Mutations in an antibody Fv modelled against a DUF4926 domain-containing protein

The target, from an unclassified Okeania, may be one domain of the full protein: MPYITSIEQIGLEKGEQIGIVKSSKESIITVLETRFENVPTNIVDAVNQIDNIKSLKQLTKTAVLIDYLESFADLLPHK

The starting Fv has these heavy and light variable domains: VH: EVQLQQSGTVLARPGASVKMSCEASGYISTDNEMHWVKQRPGQGLEWIGAIEPETGTTSYIQKFKGKAKLTAVTSTTSVYMELSSLTNEDSAVYYCTLLIIRRGSTYWGQGTLVTVSA VL: EIVLTQSPVTLSVTPGDSVSLSCRASRDLKVRLHWFQQTSHESPRLLIKYIFFLDSGIPSRFSGSGSGTDFTLSINSVETEDFGMYFCQQDSELPYTFGGGTKLEIK

The predicted pose of the binder on its target:
């Protein structure tokens, strides 16, 4: 029978959220590398620390449209 | 930190000219333009223009071409704005500002009040 | 010259209300739309840069959204210190321009 238990449904939803976060981080870094080539490791590390999906979506749009890497870096949380 | 100090209140008659100053202190990137903004009482902000102090290069919004003249002294961090042919419409607070949003924030002077009355 | 049109001109609210302020641009700004706050008789201060991102020290009750030509500043649960003027500003191209402003005032 193709039923999903409550525990399995929670697991699928958590797995989807983890995948969205991971894919968003990878997309941001790919866009930055494509546009600016050599992205410093401190910027990559800062992007990888962000887990908020809304923030990652805003940063993805910004990575595509912003004119300077230094301006993008200034938007990241400090560590 | 960065501070912008503006010259004091000006009382002027219609038809006169006024020259006001803005002096920057603290750490400032050498390629930052000084911007000027007008605000009439209870009204919004109007961008007037900008000057690059090192080169003297200026830009103005059309409304203020011929009204405002921006100058800078290359040996100091001082920038000046002269307003000519004053009318009641020129009565306002005038701010100098560093709009360094590209790699930072913004810094504003305290404003210079200009009052034009007969 | 890029025209920025803000609406409403005035918002009258009670502390604790949530509000949204609109800014519409005559041309695509990409991400170069910023928000300024001016409270009391003080100089303006940067609130939000690049549509979405709070400047340092700005409370999290403020947020920005939008894209292209339509932008929104939101304040979740207005506090008494938030009353004042709000301006959008573009630095996509010279001459830089400001919106006409929205006055947030106590009802």
């Amino acid at each position: 029978m193709p039923y999903i238990t409550s525990i399995e449904q929670i697991g699928l939803e958590k797995g989807e959220q983890i995948g969205i976060v991971k894919s968003s981080k990878e997309s941001i870094i790919t866009v930055l590398e494509t546009r600016f080539e050599n992205v410093p490791t401190n910027i990559v590390d800062a992007v990888n620390q962000i887990d908020n999906i809304k923030s990652l979506k805003q940063l993805t749009k910004t990575a595509v449209l912003i004119d300077y890497l230094e301006s993008f870096a200034d938007l990241l949380p400090h560590k | 930190e960065v501070q912008l100090q503006q010259s004091g209140t000006v009382l002027a008659r219609p038809g006169a000219s006024v020259k006001m100053s803005c002096e920057a202190s603290g750490y400032i990137s050498t390629d930052n333009e000084m911007h000027w903004v007008k605000q009439r009482p209870g009204q919004g902000l109007e961008w007037i223009g900008a000057i690059e102090p090192e080169t003297g290069t200026t830009s103005y919004i059309q409304k203020f071409k011929g009204k405002a003249k921006l100058t800078a002294v290359t040996s100091t961090t001082s920038v000046y704005m002269e307003l000519s042919s004053l009318t009641n419409e020129d009565s306002a607070v005038y701010y100098c500002t560093l709009l360094i949003i590209r790699r930072g924030s913004t810094y504003w002077g305290q404003g210079t009040l200009v009052t034009v009355s007969a | 010259e890029i025209v920025l049109t803000q609406s409403p001109v005035t918002l009258s609210v009670t502390p604790g209300d949530s509000v949204s302020l609109s800014c519409r641009a005559s041309r695509d700004l990409k991400v170069r739309l910023h928000w300024f706050q001016q409270t009391s008789h003080e100089s303006p201060r940067l609130l939000i840069k690049y549509i979405f991102f709070l400047d340092s020290g700005i409370p999290s009750r403020f947020s920005g959204s939008g894209s292209g030509t339509d932008f929104t500043l939101s304040i979740n649960s207005v506090e008494t210190e938030d009353f004042g003027m709000y301006f959008c500003q573009q630095d996509s191209e010279l001459p830089y321009t400001f919106g006409g402003g929205t006055k947030l005032e106590i009802k």

The site comprises helical residues Gln58, Leu59, Lys61, Thr62, Leu65, Glu70, Ser71, Asp74 and Leu75, and loop residues Ile66, Asp67 and Tyr68. Target residues carry no prefix, whereas H: and L: mark the antibody chains, each numbered sequentially. All structures and binding outcomes here are computed, not measured. Each round mutates the incumbent, the best design so far, and is judged against it.

Round 1. L:Y50M and L:F53I, both in CDR-L2, are predicted to weaken binding greatly. In the starting design, L:Tyr50 lies against Ile66, Ser71 and Leu75 and hydrogen-bonds to Ser71, while L:Phe53 covers Gln58, Leu59, Thr62 and Leu75. The variant cannot be placed reliably, perhaps because aliphatic side chains replace these flat rings poorly.

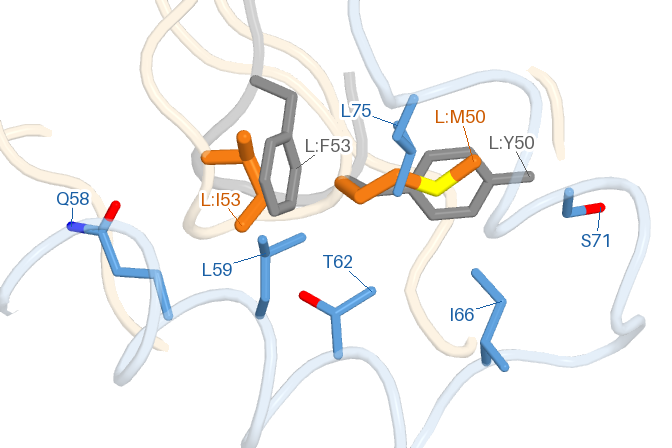
L:Y50M and L:F53I, with old side chains in gray, new ones in orange, and target residues Gln58, Leu59, Thr62, Ile66, Ser71 and Leu75 in blue. Dashes in these pictures mark polar contacts in a single prediction; some don't hold up in repeat predictions, and the text doesn't count them.

Round 2. With H:R102K in CDR-H3 and L:V31I in CDR-L1, the design outperforms in silico and becomes the incumbent. Lysine keeps arginine's Tyr68 contact and backbone hydrogen bond to Ser71, loses the Glu70 salt bridge, and adds a bond between its main chain and Ser71's. Isoleucine, a carbon larger than valine, reaches Lys61 as well as Leu65 and Ile66. Either gain could account for the result.

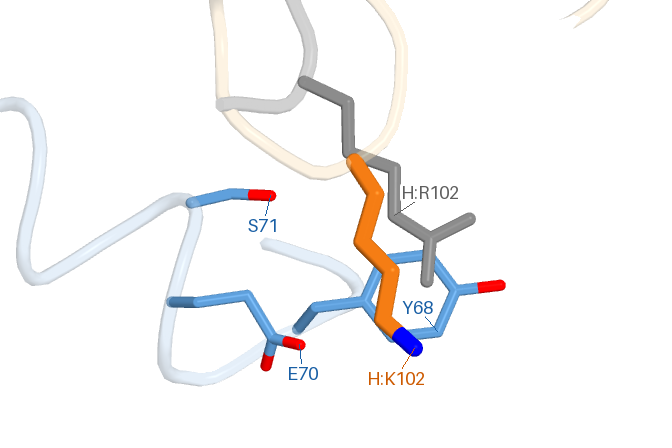
H:R102K beside Tyr68, Glu70 and Ser71.

Round 3. L:Y50D with L:F53L is computed to be highly unfavorable, and no dependable pose emerges. L:Tyr50 now rests on Ile66 and Leu75, a nonpolar surface that should suit aspartate badly. Leucine preserves the hydrophobicity of L:Phe53, but not its flat face.

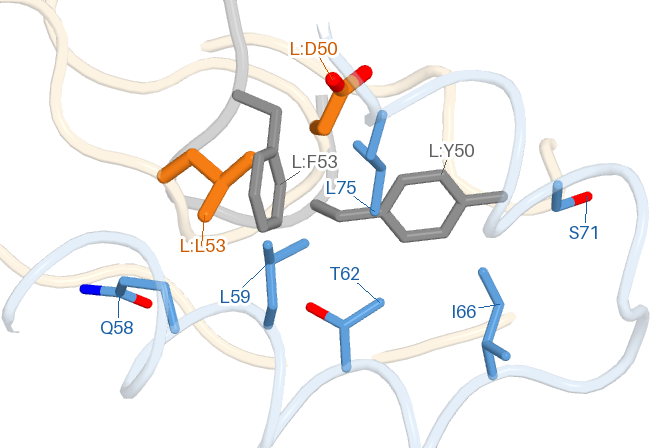
L:Y50D and L:F53L with Gln58, Leu59, Thr62, Ile66, Ser71 and Leu75.

Round 4. The framework mutation L:K49N, together with L:F53M, is predicted to destabilize the complex severely. Neutral asparagine still meets Leu75 but forfeits lysine's salt bridge to Asp74, and methionine keeps phenylalanine's contacts except Leu75. The pose shifts: H:Lys102 loses Tyr68 and a backbone bond to Ser71, L:Arg32 bonds to Ser71, and L:Phe52 trades Gln58 for Lys61 and Leu65. The new contacts apparently do not repay the losses.

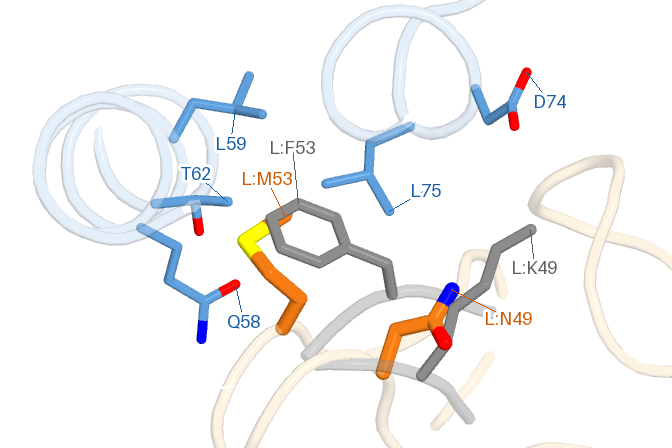
L:K49N and L:F53M with Gln58, Leu59, Thr62, Asp74 and Leu75.

Round 5. L:I31L plus L:F53V underperforms badly in silico, leaving the binding mode uncertain. Leucine branches farther out than isoleucine and may fit Lys61, Leu65 and Ile66 differently. Valine is probably too short to span from Gln58 to Leu75 as L:Phe53 does.

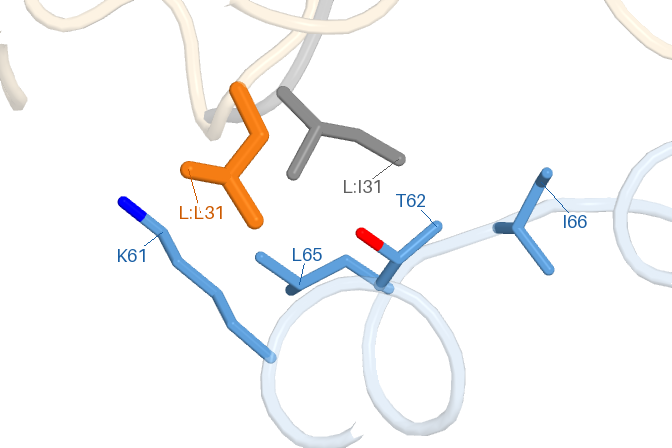
L:I31L laid onto the earlier design's pose, near Lys61, Thr62, Leu65 and Ile66.

Round 6. H:R103K and the reversion L:I31V are predicted to weaken binding sharply. H:Arg103 only grazes Asp74 in the incumbent, and lysine is similarly marginal at Glu70 and Asp74. Valine keeps Leu65 and Ile66 but gives up Lys61. That loss supports a role for isoleucine's extra carbon, although the heavy-chain mutation may also contribute.

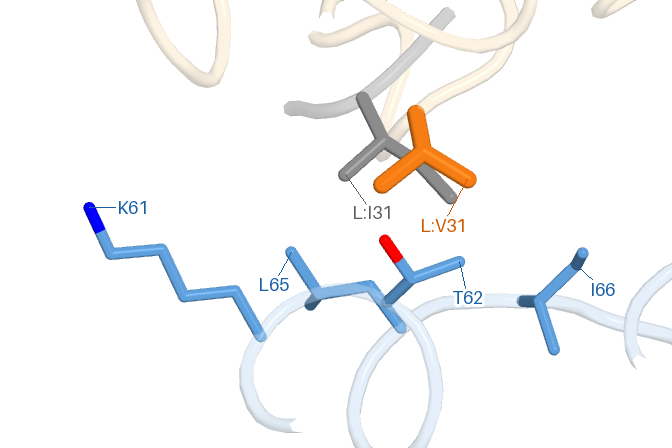
L:I31V among Lys61, Thr62, Leu65 and Ile66.

Round 7. In CDR-L2, L:I51P and L:F52M are computed to be very unfavorable. Isoleucine's faint contact with Lys61 disappears, methionine meets Gln58 as phenylalanine did, and L:Ser67 gains a hydrogen bond to Lys61. These contacts do not explain so large a drop; proline may strain the loop.

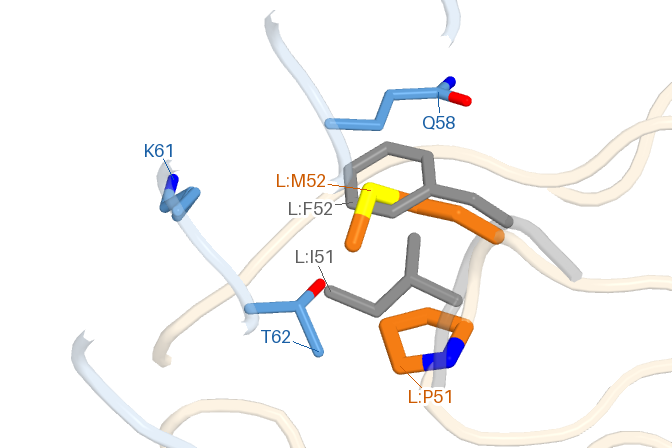
L:I51P and L:F52M near Gln58, Lys61 and Thr62.

Round 8. Combining the reversion H:K102R with L:F52V is predicted to destabilize the complex greatly. Arginine forms a salt bridge with Asp67 and keeps a backbone bond to Ser71, but loses Tyr68 and the bond between main chains. Valine still touches Gln58, and L:Arg32 gains a bond to the Leu65 backbone. Lysine may seat the loop better, though the smaller side chain at L:52 could also be responsible.

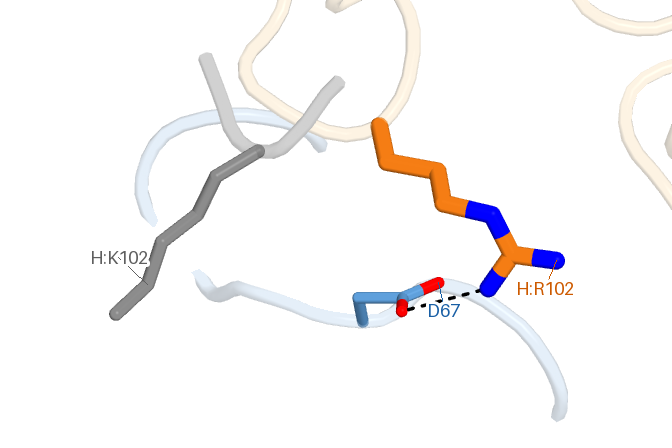
H:K102R beside Asp67, with the old binder laid onto the new pose.

Round 9. H:I101V and L:F53H are predicted to strengthen binding, and both pass into the new incumbent. Valine at H:101 merely brushes Ser71, as isoleucine did. Histidine retains phenylalanine's contacts with Gln58, Leu59, Thr62 and Leu75 and adds a hydrogen bond to Thr62, while L:Phe52 gains Lys61. A flat ring with polar nitrogens plausibly suits this partly polar patch, but histidine is not tested alone.

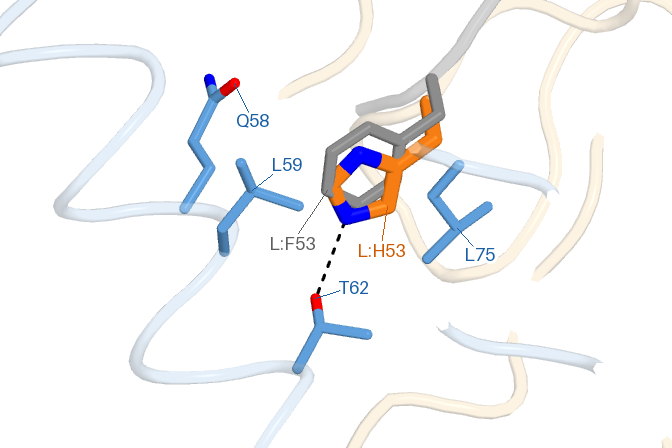
L:F53H against Gln58, Leu59, Thr62 and Leu75.

Round 10. The pair L:I31W and L:F52Q heavily underperforms in silico, with no trustworthy placement. In the incumbent, L:Ile31 nestles against Thr62, Leu65 and Ile66, where tryptophan may be too bulky. Glutamine removes the ring that lies along Gln58 and Lys61.

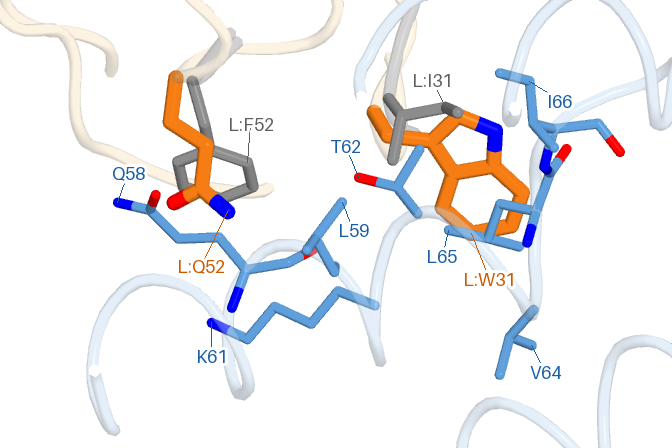
L:I31W and L:F52Q laid onto the earlier design's pose, with target residues including Gln58, Lys61, Thr62, Leu65 and Ile66.

Round 11. H:R103P and, in CDR-L1, L:R32L are predicted to weaken binding drastically. H:Arg103 now lies against Glu70, and L:Arg32 forms a salt bridge with Asp67. The variant's pose is unresolved, plausibly because positive charge is withdrawn from an acidic stretch. Proline may also distort CDR-H3.

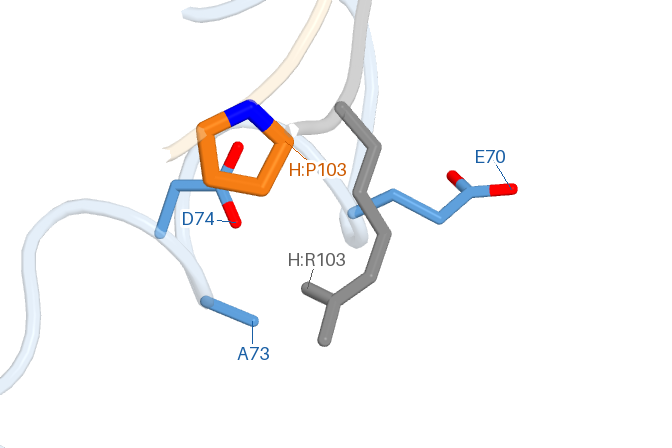
H:R103P laid onto the earlier design's pose, near Glu70, Ala73 and Asp74.

Round 12. H:R103N with L:I31S is computed to be strongly unfavorable and yields no convincing complex. Asparagine lacks arginine's reach and charge near Glu70. Small, polar serine would probably leave Leu65 and Ile66 poorly covered.

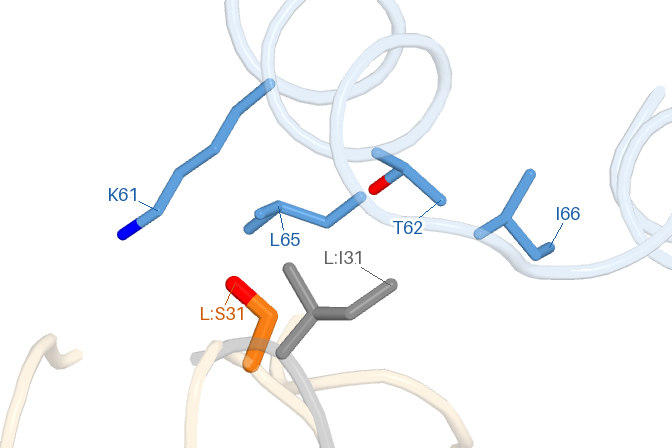
L:I31S with Lys61, Thr62, Leu65 and Ile66.

Round 13. The CDR-L1 mutations L:K30I and L:R32A are predicted to destabilize the complex profoundly, and the Fv finds no reliable position. L:Lys30 only skims Leu65, so alanine's inability to pair with Asp67 is the likelier cause. This agrees with round 11, though neither round isolates L:Arg32.

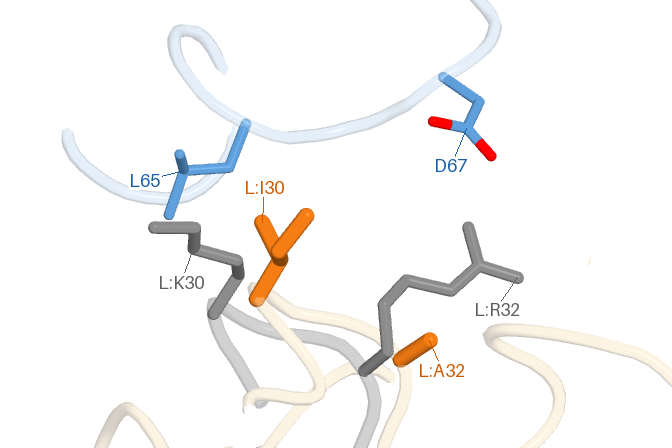
L:K30I and L:R32A near Leu65 and Asp67.

Round 14. A variant carrying L:Y50N and L:F52Q underperforms by a wide margin in silico, its orientation in doubt. Amides replace the rings that meet Ile66 and Leu75 (L:Tyr50) and Gln58 and Lys61 (L:Phe52). They presumably bury much less nonpolar surface.

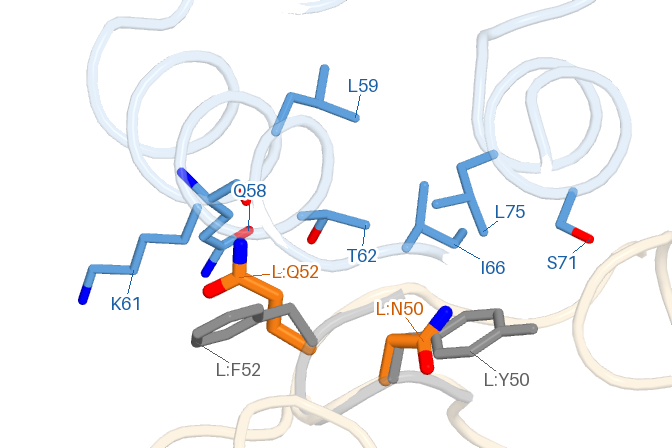
L:Y50N and L:F52Q laid onto the earlier design's pose, with target residues including Gln58, Lys61, Ile66 and Leu75.

Round 15. L:K30L and L:F52Y are predicted to weaken binding substantially. Leucine, like lysine, scarcely reaches Leu65, and tyrosine keeps phenylalanine's contacts with Gln58 and Lys61. Elsewhere, H:Arg103 loses Glu70 and L:Ile31 loses Thr62. The local contacts offer no clear explanation, though the other losses suggest slightly altered seating.

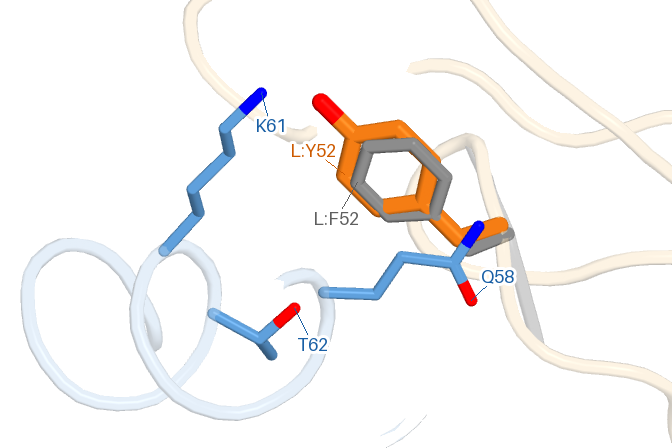
L:F52Y beside Gln58, Lys61 and Thr62.

The best design is that of round 9, carrying H:I101V, H:R102K, L:V31I and L:F53H. It far outperforms the starting design in silico, and its interface is predicted with confidence.

Its sequence is: VH: EVQLQQSGTVLARPGASVKMSCEASGYISTDNEMHWVKQRPGQGLEWIGAIEPETGTTSYIQKFKGKAKLTAVTSTTSVYMELSSLTNEDSAVYYCTLLIVKRGSTYWGQGTLVTVSA VL: EIVLTQSPVTLSVTPGDSVSLSCRASRDLKIRLHWFQQTSHESPRLLIKYIFHLDSGIPSRFSGSGSGTDFTLSINSVETEDFGMYFCQQDSELPYTFGGGTKLEIK

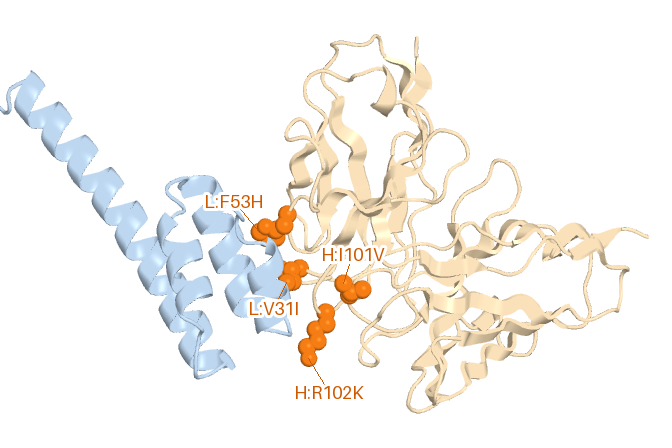
The final complex, with the target in pale blue, the binder in pale orange, and side chains differing from the start as orange spheres.

Because the mutations come in pairs, the preferences at single positions remain inferences. On the Gln58 to Ile66 stretch and Leu75, the predictions favor flat rings in CDR-L2: tyrosine at L:50 against Ile66 and Leu75, phenylalanine at L:52 along Gln58 and Lys61, and histidine at L:53, which combines broad contact with a hydrogen bond to Thr62. At L:31 they favor isoleucine, a medium-sized, branched hydrophobe against Thr62, Leu65 and Ile66.

Along the acidic stretch, the predictions favor long, positive side chains. L:Arg32 pairs with Asp67, and H:Arg103 lies against Glu70. H:Lys102 contacts Tyr68, bonds to Ser71 through its backbone and, in the final model, forms a salt bridge with Glu70. The backbone of H:Gly104 bonds to Asp74, while L:Lys49 touches Leu75 without its earlier salt bridge. The predictions argue against aliphatic replacements for the CDR-L2 rings, small polar residues on the nonpolar patch, resizing L:31, removing positive charges, and proline at L:51 or H:103.